The target is an RNA methyltransferase from the Parcubacteria group.

Target sequence: MSGLGQRDVITVKGYAYFLFFSRVLLKTMIVIAHNIRSLHNVGSIFRSCDAFGVKKLYLTGFTGIPPRKEIAKVSLGSEHRVSWEALLEIKPLLQILKQQGFCLVALDNTQGSIPIHMVKKEKPLVLILGNEVEGIEKEVLVECNQQIEIPMPGGKQSLNVSVATGIALFALTQEGR

Starting minibinder sequence: MTKEEIVRAALRILHRVEKEGMKEEEYSIDDIKTAKAFTDIMLENPEKNMKLQDRIIKEVDAE

The predicted pose of the binder on its target:
Amino acid sequence: MSGLGQRDVITVKGYAYFLFFSRVLLKTMIVIAHNIRSLHNVGSIFRSCDAFGVKKLYLTGFTGIPPRKEIAKVSLGSEHRVSWEALLEIKPLLQILKQQGFCLVALDNTQGSIPIHMVKKEKPLVLILGNEVEGIEKEVLVECNQQIEIPMPGGKQSLNVSVATGIALFALTQEGR
Amino acid sequence: MTKEEIVRAALRILHRVEKEGMKEEEYSIDDIKTAKAFTDIMLENPEKNMKLQDRIIKEVDAE
């Protein structure tokens, strides 16, 4: 008669814990801004990260960092709300995040990219942004799980990186993303 | 980190949430990494890793 043991209660808690952490992972987005030239674009990226609840923004390579008046003019306080960190080298960061199970998604329209609506929405996601002129260098792209592009029916070949970031974050944080 | 260390770290996060009122938005990047490792372990071998979890739940609750 004492067949209802501690195992049955703990097993129910175990599934609840799994579901809890699964839900946390679904809400997690990380952004890496790699070699962004314009402090105005850095500020705009901060605003987008703030608006979409990005958990962490990494500013890598020669990307300018707060405090700078040019950043603050655009970010409008978001640099104080968004958790961010500066790192010189992006590749060690990517390798650590990949090892920890993050899906690395590069926003780049070079060969091998897929339209953003076709992305595998494996969580948690890292979105990698690149230089306004040169994009993301090949040695970084090979570390990424996917490359995505924003389709532009108007025929334009590129979008300002800060604008592209907002579009990408909206698409990637939507239900079913 | 070992499976035991990962499970223990994850359960301490939950302890903070349940007893200290920690909100979801307060999770650090390290908490997220622990959550990912924990869910991967539970998906890998649920029966074996559920037994490990049950043992550690008892230990964490006693702390």
């Amino acid at each position: 008669m004492s067949g209802l043991g501690q195992r049955d209660v703990i097993t129910v808690k175990g599934y609840a814990y799994f579901l809890f952490f699964s839900r946390v992972l679904l809400k997690t987005m990380i952004v890496i801004a790699h070699n962004i030239r314009s402090l105005h674009n850095v500020g705009s990226i901060f605003r987008s990260c703030d608006a979409f609840g990005v958990k962490k923004l990494y500013l890598t390579g020669f990307t300018g960092i707060p405090p700078r008046k040019e950043i603050a003019k655009v970010s409008l306080g978001s640099e104080h709300r968004v958790s961010w960190e500066a790192l010189l080298e992006i590749k060690p960061l990517l390798q650590i995040l990949k090892q920890q199970g993050f899906c690395l998604v590069a926003l780049d329209n070079t060969q091998g990219s897929i339209p953003i609506h076709m992305v595998k929405k494996e969580k948690p996601l890292v979105l990698i942004l690149g230089n306004e002129v040169e994009g993301i260098e090949k040695e970084v792209l090979v570390e990424c799980n996917q490359q995505i592009e924003i389709p532009m029916p108007g025929g334009k070949q590129s979008l300002n990186v800060s604008v592209a970031t907002g579009i990408a974050l909206f698409a990637l944080t939507q239900e079913g993303r | 980190m070992t499976k035991e260390e990962i499970v223990r770290a994850a359960l301490r996060i939950l302890h903070r949430v349940e007893k200290e009122g920690m909100k979801e938005e307060e999770y650090s990047i390290d908490d997220i990494k622990t959550a990912k490792a924990f869910t991967d372990i539970m998906l890998e071998n649920p029966e074996k890793n559920m037994k490990l979890q049950d043992r550690i739940i008892k230990e964490v609750d006693a702390e």

All structures and binding effects described here are computed rather than measured.

## Candidate 1: position 36

With K to M at position 36, the binder is predicted to be looser than the starting design, which remains the template, the best design so far. The binder's lysine, in helix 2, lies against target L25, G101 and P124. Methionine has a similar reach but no charge, so a polar tip may matter here. The candidate has no reliable pose in which to check this.

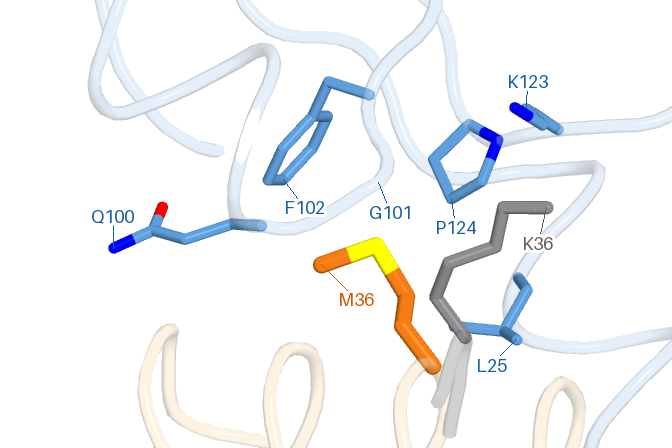
K to M at position 36 near target L25, G101 and P124, with the old side chain gray, the new one orange and target residues blue. Here and below, any dashes link polar atoms that lie close in one sampled model; a bond that most other predictions lack is treated as absent in the text.

## Candidate 2: position 29

Introduced into helix 2, I to W at position 29 improves the predicted affinity, and this candidate becomes the template. Isoleucine meets only target I30, whereas tryptophan also reaches K55, K56 and S83. Its broad ring probably covers surface that the smaller side chain leaves open. Nearby, binder K36 trades target G101 and P124 for Q100, forming a hydrogen bond to its backbone.

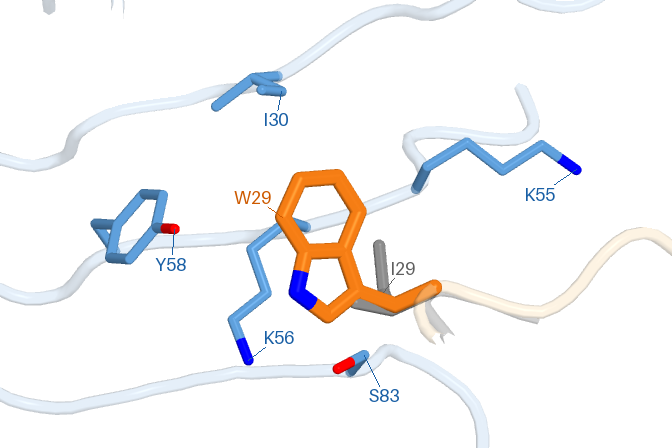
I to W at position 29 near target I30, K55, K56 and S83, with the old binder laid onto the new pose.

## Candidate 3: positions 32, 35 and 36

The combination of I to Y at position 32, A to W at position 35 and K to M at position 36 is computed to be strongly affinity-reducing and is dropped. In the template's helix 2, I32 touches target K55, A35 sits against target F21 and L25, and K36 bonds to target Q100. No dependable pose emerges. Tryptophan may be too large for the alanine's space, but its effect is not isolated, and the methionine is already unfavorable alone.

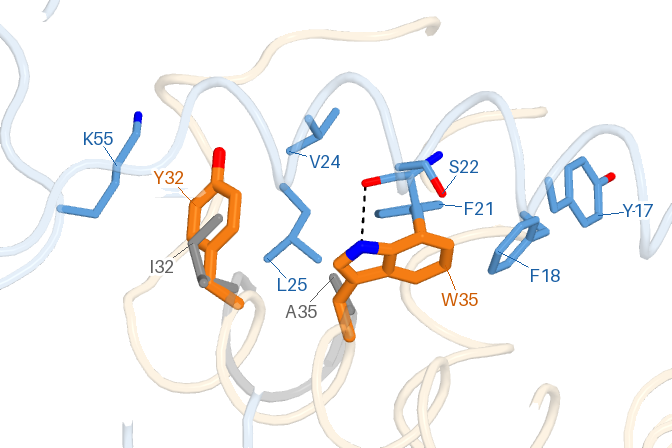
A to W at position 35 and I to Y at position 32, near target F21, L25 and K55.

## Candidate 4: positions 27 and 39

Y to Q at position 27 and T to E at position 39, applied together, yield a binder modelled as looser, so the template stands. In the binder's loop, glutamine keeps the tyrosine's contacts with target F20, V24 and K55. In helix 2, glutamate gains a hydrogen bond to target S22 but loses F21. Placing a charge beside target F18 and L25 may cost more than that bond returns.

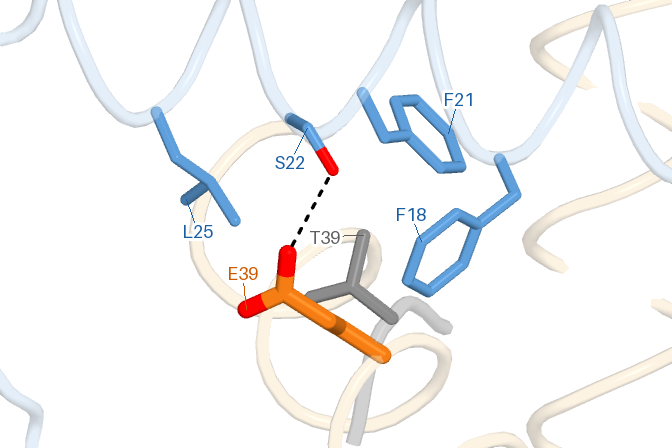
T to E at position 39, near target F18, F21, S22 and L25.

## Candidate 5: positions 13, 24 and 29

With I to V at position 13, E to W at position 24 and W to Y at position 29, the binder is expected to be far looser, and the template is retained. There, I13 in helix 1 touches target F21, E24 in the loop forms a salt bridge with target K27, and W29 covers the patch around target I30. The substitutions shrink two packing side chains and remove that charge, but the candidate cannot be placed reliably enough to show which matters.

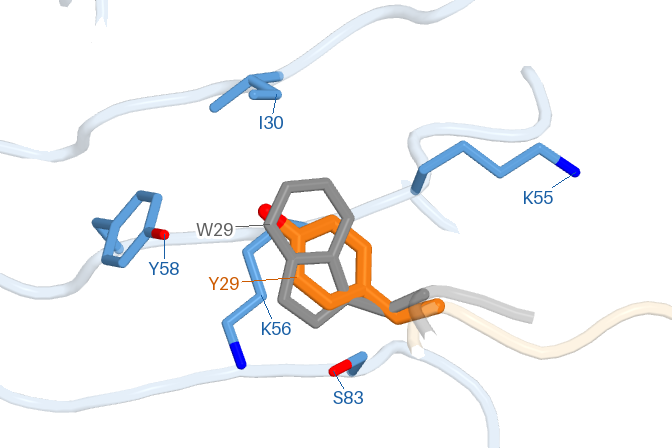
W to Y at position 29 near target I30, K55, K56 and S83, with the variant laid onto the earlier design's pose.

## Candidate 6: positions 50 and 54

Introduced into helix 3, M to T at position 50 and D to T at position 54 compromise the predicted affinity and are not kept. Methionine rests on target G14, while the shorter threonine only grazes target T11. Position 54 meets target I10 either way. Lost reach toward the glycine is a plausible cause, though removing the aspartate's charge may also count.

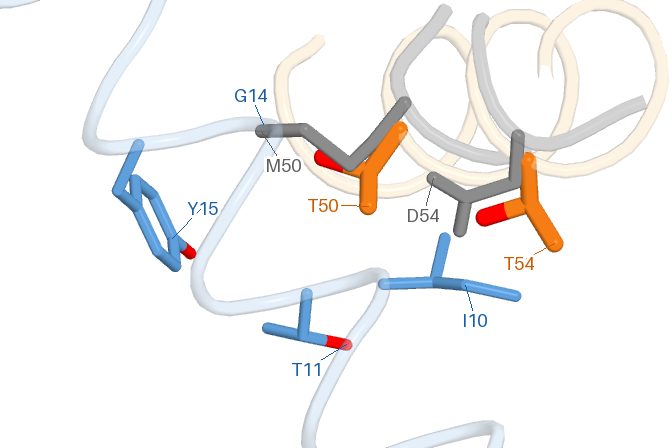
M to T at position 50 and D to T at position 54, near target I10, T11 and G14.

## Candidate 7: positions 54 and 57

The pairing of D to F at position 54 with I to F at position 57 is predicted to be affinity-reducing, leaving the template unchanged. Binder F54 keeps target I10 and adds Q6, while position 57 exchanges target Y17 for I10. Both rings on helix 3 thus meet the same isoleucine, which may be poor compensation for leaving the tyrosine.

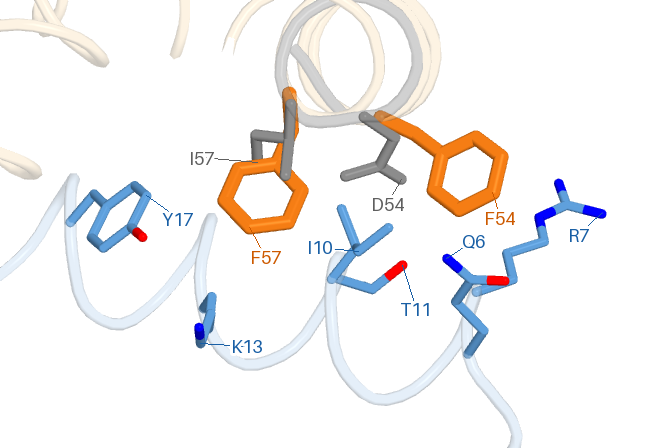
D to F at position 54 and I to F at position 57, near target Q6, I10 and Y17.

## Candidate 8: position 27

Y to L at position 27, applied to the loop, is predicted to yield a tighter binder and is carried forward. Leucine retains the contact with target V24 and the backbone hydrogen bond to target K55, but gives up F20. Binder E24 now touches that ring, and binder K58 reaches target I10. A wholly nonpolar side chain may suit this site, although the contacts alone do not clearly explain the gain.

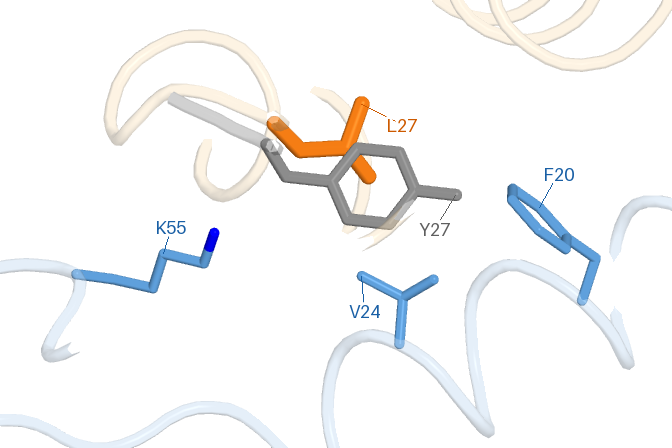
Y to L at position 27, near target F20, V24 and K55.

## Candidate 9: positions 26 and 39

With E to W at position 26 and T to I at position 39, the binder is computed to be much looser than the template, and both are discarded. Binder E26, in the loop, only brushes target K55, whereas T39 nestles among target F18, F21 and L25. Isoleucine might seem suited to those nonpolar neighbors, yet no trustworthy pose results, and the cause remains unresolved.

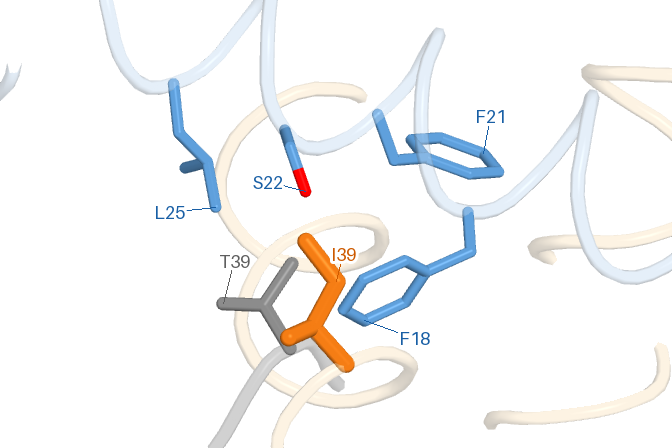
T to I at position 39, near target F18, F21, S22 and L25.

## Candidate 10: positions 43 and 54

Introduced together, L to F at position 43 and D to H at position 54 lower the modelled affinity, so neither is adopted. Leucine in helix 2 lies against target F18, but phenylalanine finds no lasting partner. Histidine preserves the aspartate's contact with target I10 and hydrogen bond to T11, and also leans on T11. The lost F18 contact is a possible cause, as is the separation of binder W29 from target K55.

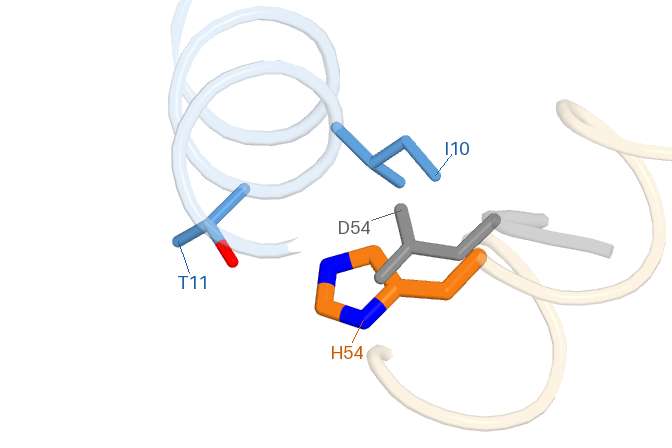
D to H at position 54, near target I10 and T11.

## Candidate 11: positions 17 and 39

V to I at position 17 with T to R at position 39 is affinity-reducing in the prediction, and the template stays. Position 17, in helix 1, touches target F20 with either side chain. Arginine keeps target F18 and L25 but exchanges F21 for S22, much as glutamate does. This suggests that long, charged side chains fit position 39 poorly, though neither is tested alone.

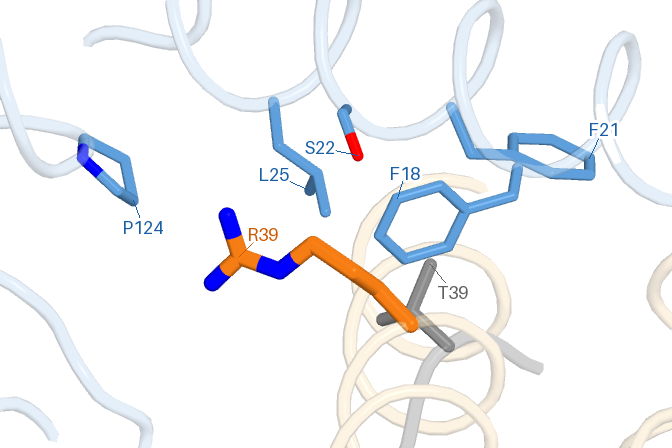
T to R at position 39, near target F18, F21, S22 and L25.

## Candidate 12: positions 14, 32 and 36

L to Y at position 14, I to Y at position 32 and K to L at position 36 yield a binder predicted to be far looser, which is set aside. In helix 1, Y14 keeps target Y17 and F20 but loses F21, as binder T39 also loses that ring. Binder Y32 trades target K55 for L25, and L36 cannot make the lysine's hydrogen bond to target Q100. Reduced cover of F21 and the missing bond may both contribute.

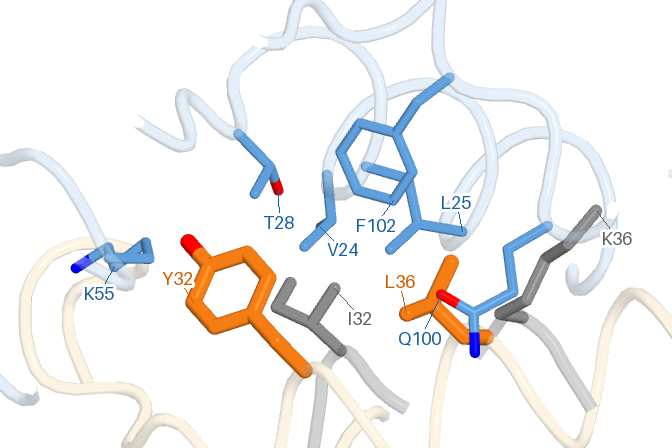
I to Y at position 32 and K to L at position 36, near target L25, T28, K55 and Q100.

## Candidate 13: positions 11 and 14

With L to V at position 11 and L to M at position 14, the binder is expected to be tighter and becomes the template. Valine only skims target Y17, where leucine makes fuller contact, while methionine preserves the packing against target Y17, F20 and F21. Binder E18 now rests on target Y17 and hydrogen-bonds to it, although binder L27 loses target V24. A smaller side chain beside a flexible one may let helix 1 settle better around these rings.

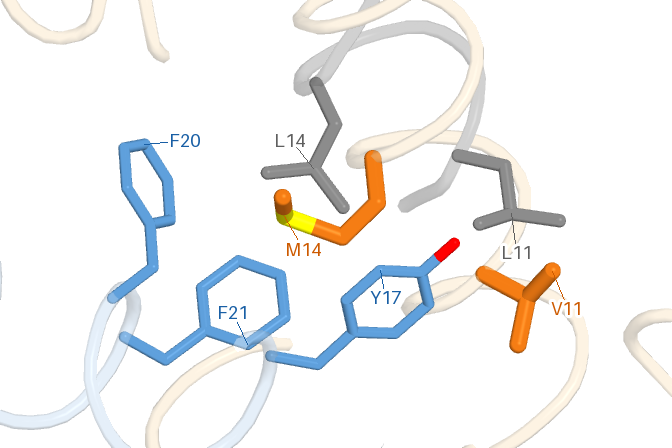
L to M at position 14 and L to V at position 11, near target Y17, F20 and F21.

## Candidate 14: positions 27, 36 and 53

Introduced jointly, L to F at position 27, K to R at position 36 and Q to R at position 53 improve the computed affinity, and all enter the template. Phenylalanine keeps the backbone bond to target K55 and adds packing against F20, F21 and V24, consistent with a nonpolar preference here. Binder R36 leaves target G101 and P124, reaches F102 and bonds to the Q100 backbone. In helix 3, R53 lies against target G14 in place of the glutamine's hydrogen bond. The gain cannot be assigned to any one substitution.

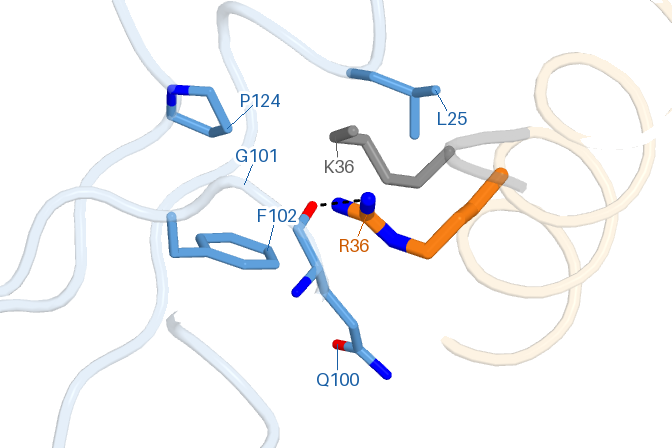
K to R at position 36, near target L25, Q100 and F102.

## Candidate 15: position 24

E to W at position 24 is predicted to be roughly affinity-neutral, so the template keeps glutamate. That residue touches target V24 and pairs with K27, but also lies near the like charge of target E175. Tryptophan instead lies against target K27 and K55, with a backbone hydrogen bond to the latter. New contacts and relief from repulsion may offset the lost salt bridge.

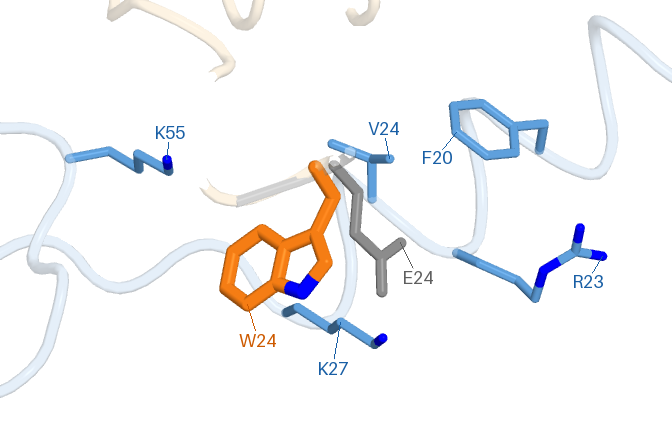
E to W at position 24, near target V24, K27 and K55.

## Candidate 16: position 29

W to D at position 29, applied to the template, yields a binder modelled as far looser and is not retained. Tryptophan covers target I30, K55 and K56, whereas aspartate holds no stable contact. The binder shifts, bringing its D40 to target K55 and its L43 to target I30 and Y58. The patch appears to favor a broad packing surface over a small negative group, despite its lysines.

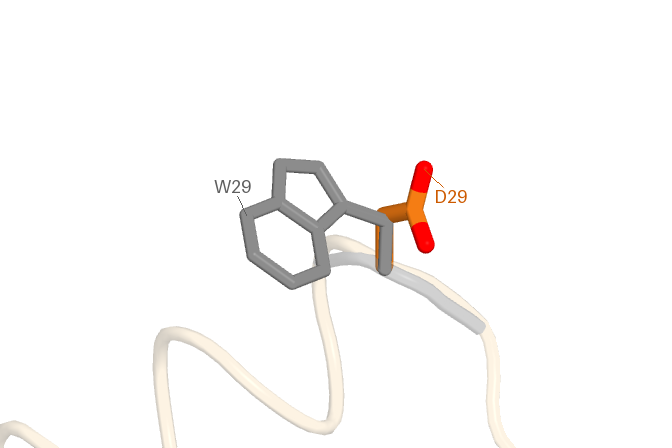
W to D at position 29, with the old binder laid onto the new pose.

## What the target favors

Candidate 14 ranks highest in the series, with a confidently modelled interface and predicted binding far better than the start's. It differs from the starting binder in carrying V11, M14, F27, W29, R36 and R53.

Final sequence: MTKEEIVRAAVRIMHRVEKEGMKEEEFSWDDIKTARAFTDIMLENPEKNMKLRDRIIKEVDAE

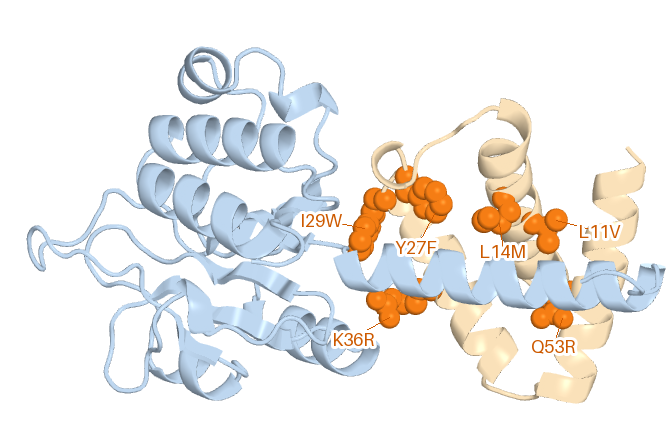
The whole final complex, with the target pale blue, the binder pale orange and side chains that differ from the start as orange spheres.

The predictions favor a largely nonpolar face against the target helix bearing Y17, F18, F20, F21, V24 and L25. The binder supplies it through A10, V11, I13, M14 and V17 in helix 1, and A35, F38, T39, M42 and L43 in helix 2. Leucine or phenylalanine suits loop position 27. The clearest single preference is for tryptophan at position 29, against target I30, K55 and K56.

Around this face, the favored designs keep polar anchors. Position 36 carries lysine or arginine, able to hydrogen-bond to the target Q100 backbone, and the loop backbone bonds to target K55. Binder E18, D54 and D61 pair with target Y17, T11 and K13, respectively. Position 24 accepts either glutamate or tryptophan.

The predictions disfavor aspartate at position 29 and methionine at position 36. With less certainty, because these substitutions come only in combinations, they also argue against replacing binder T39 or D54, and against aromatic side chains at positions 14, 32, 35, 43 and 57.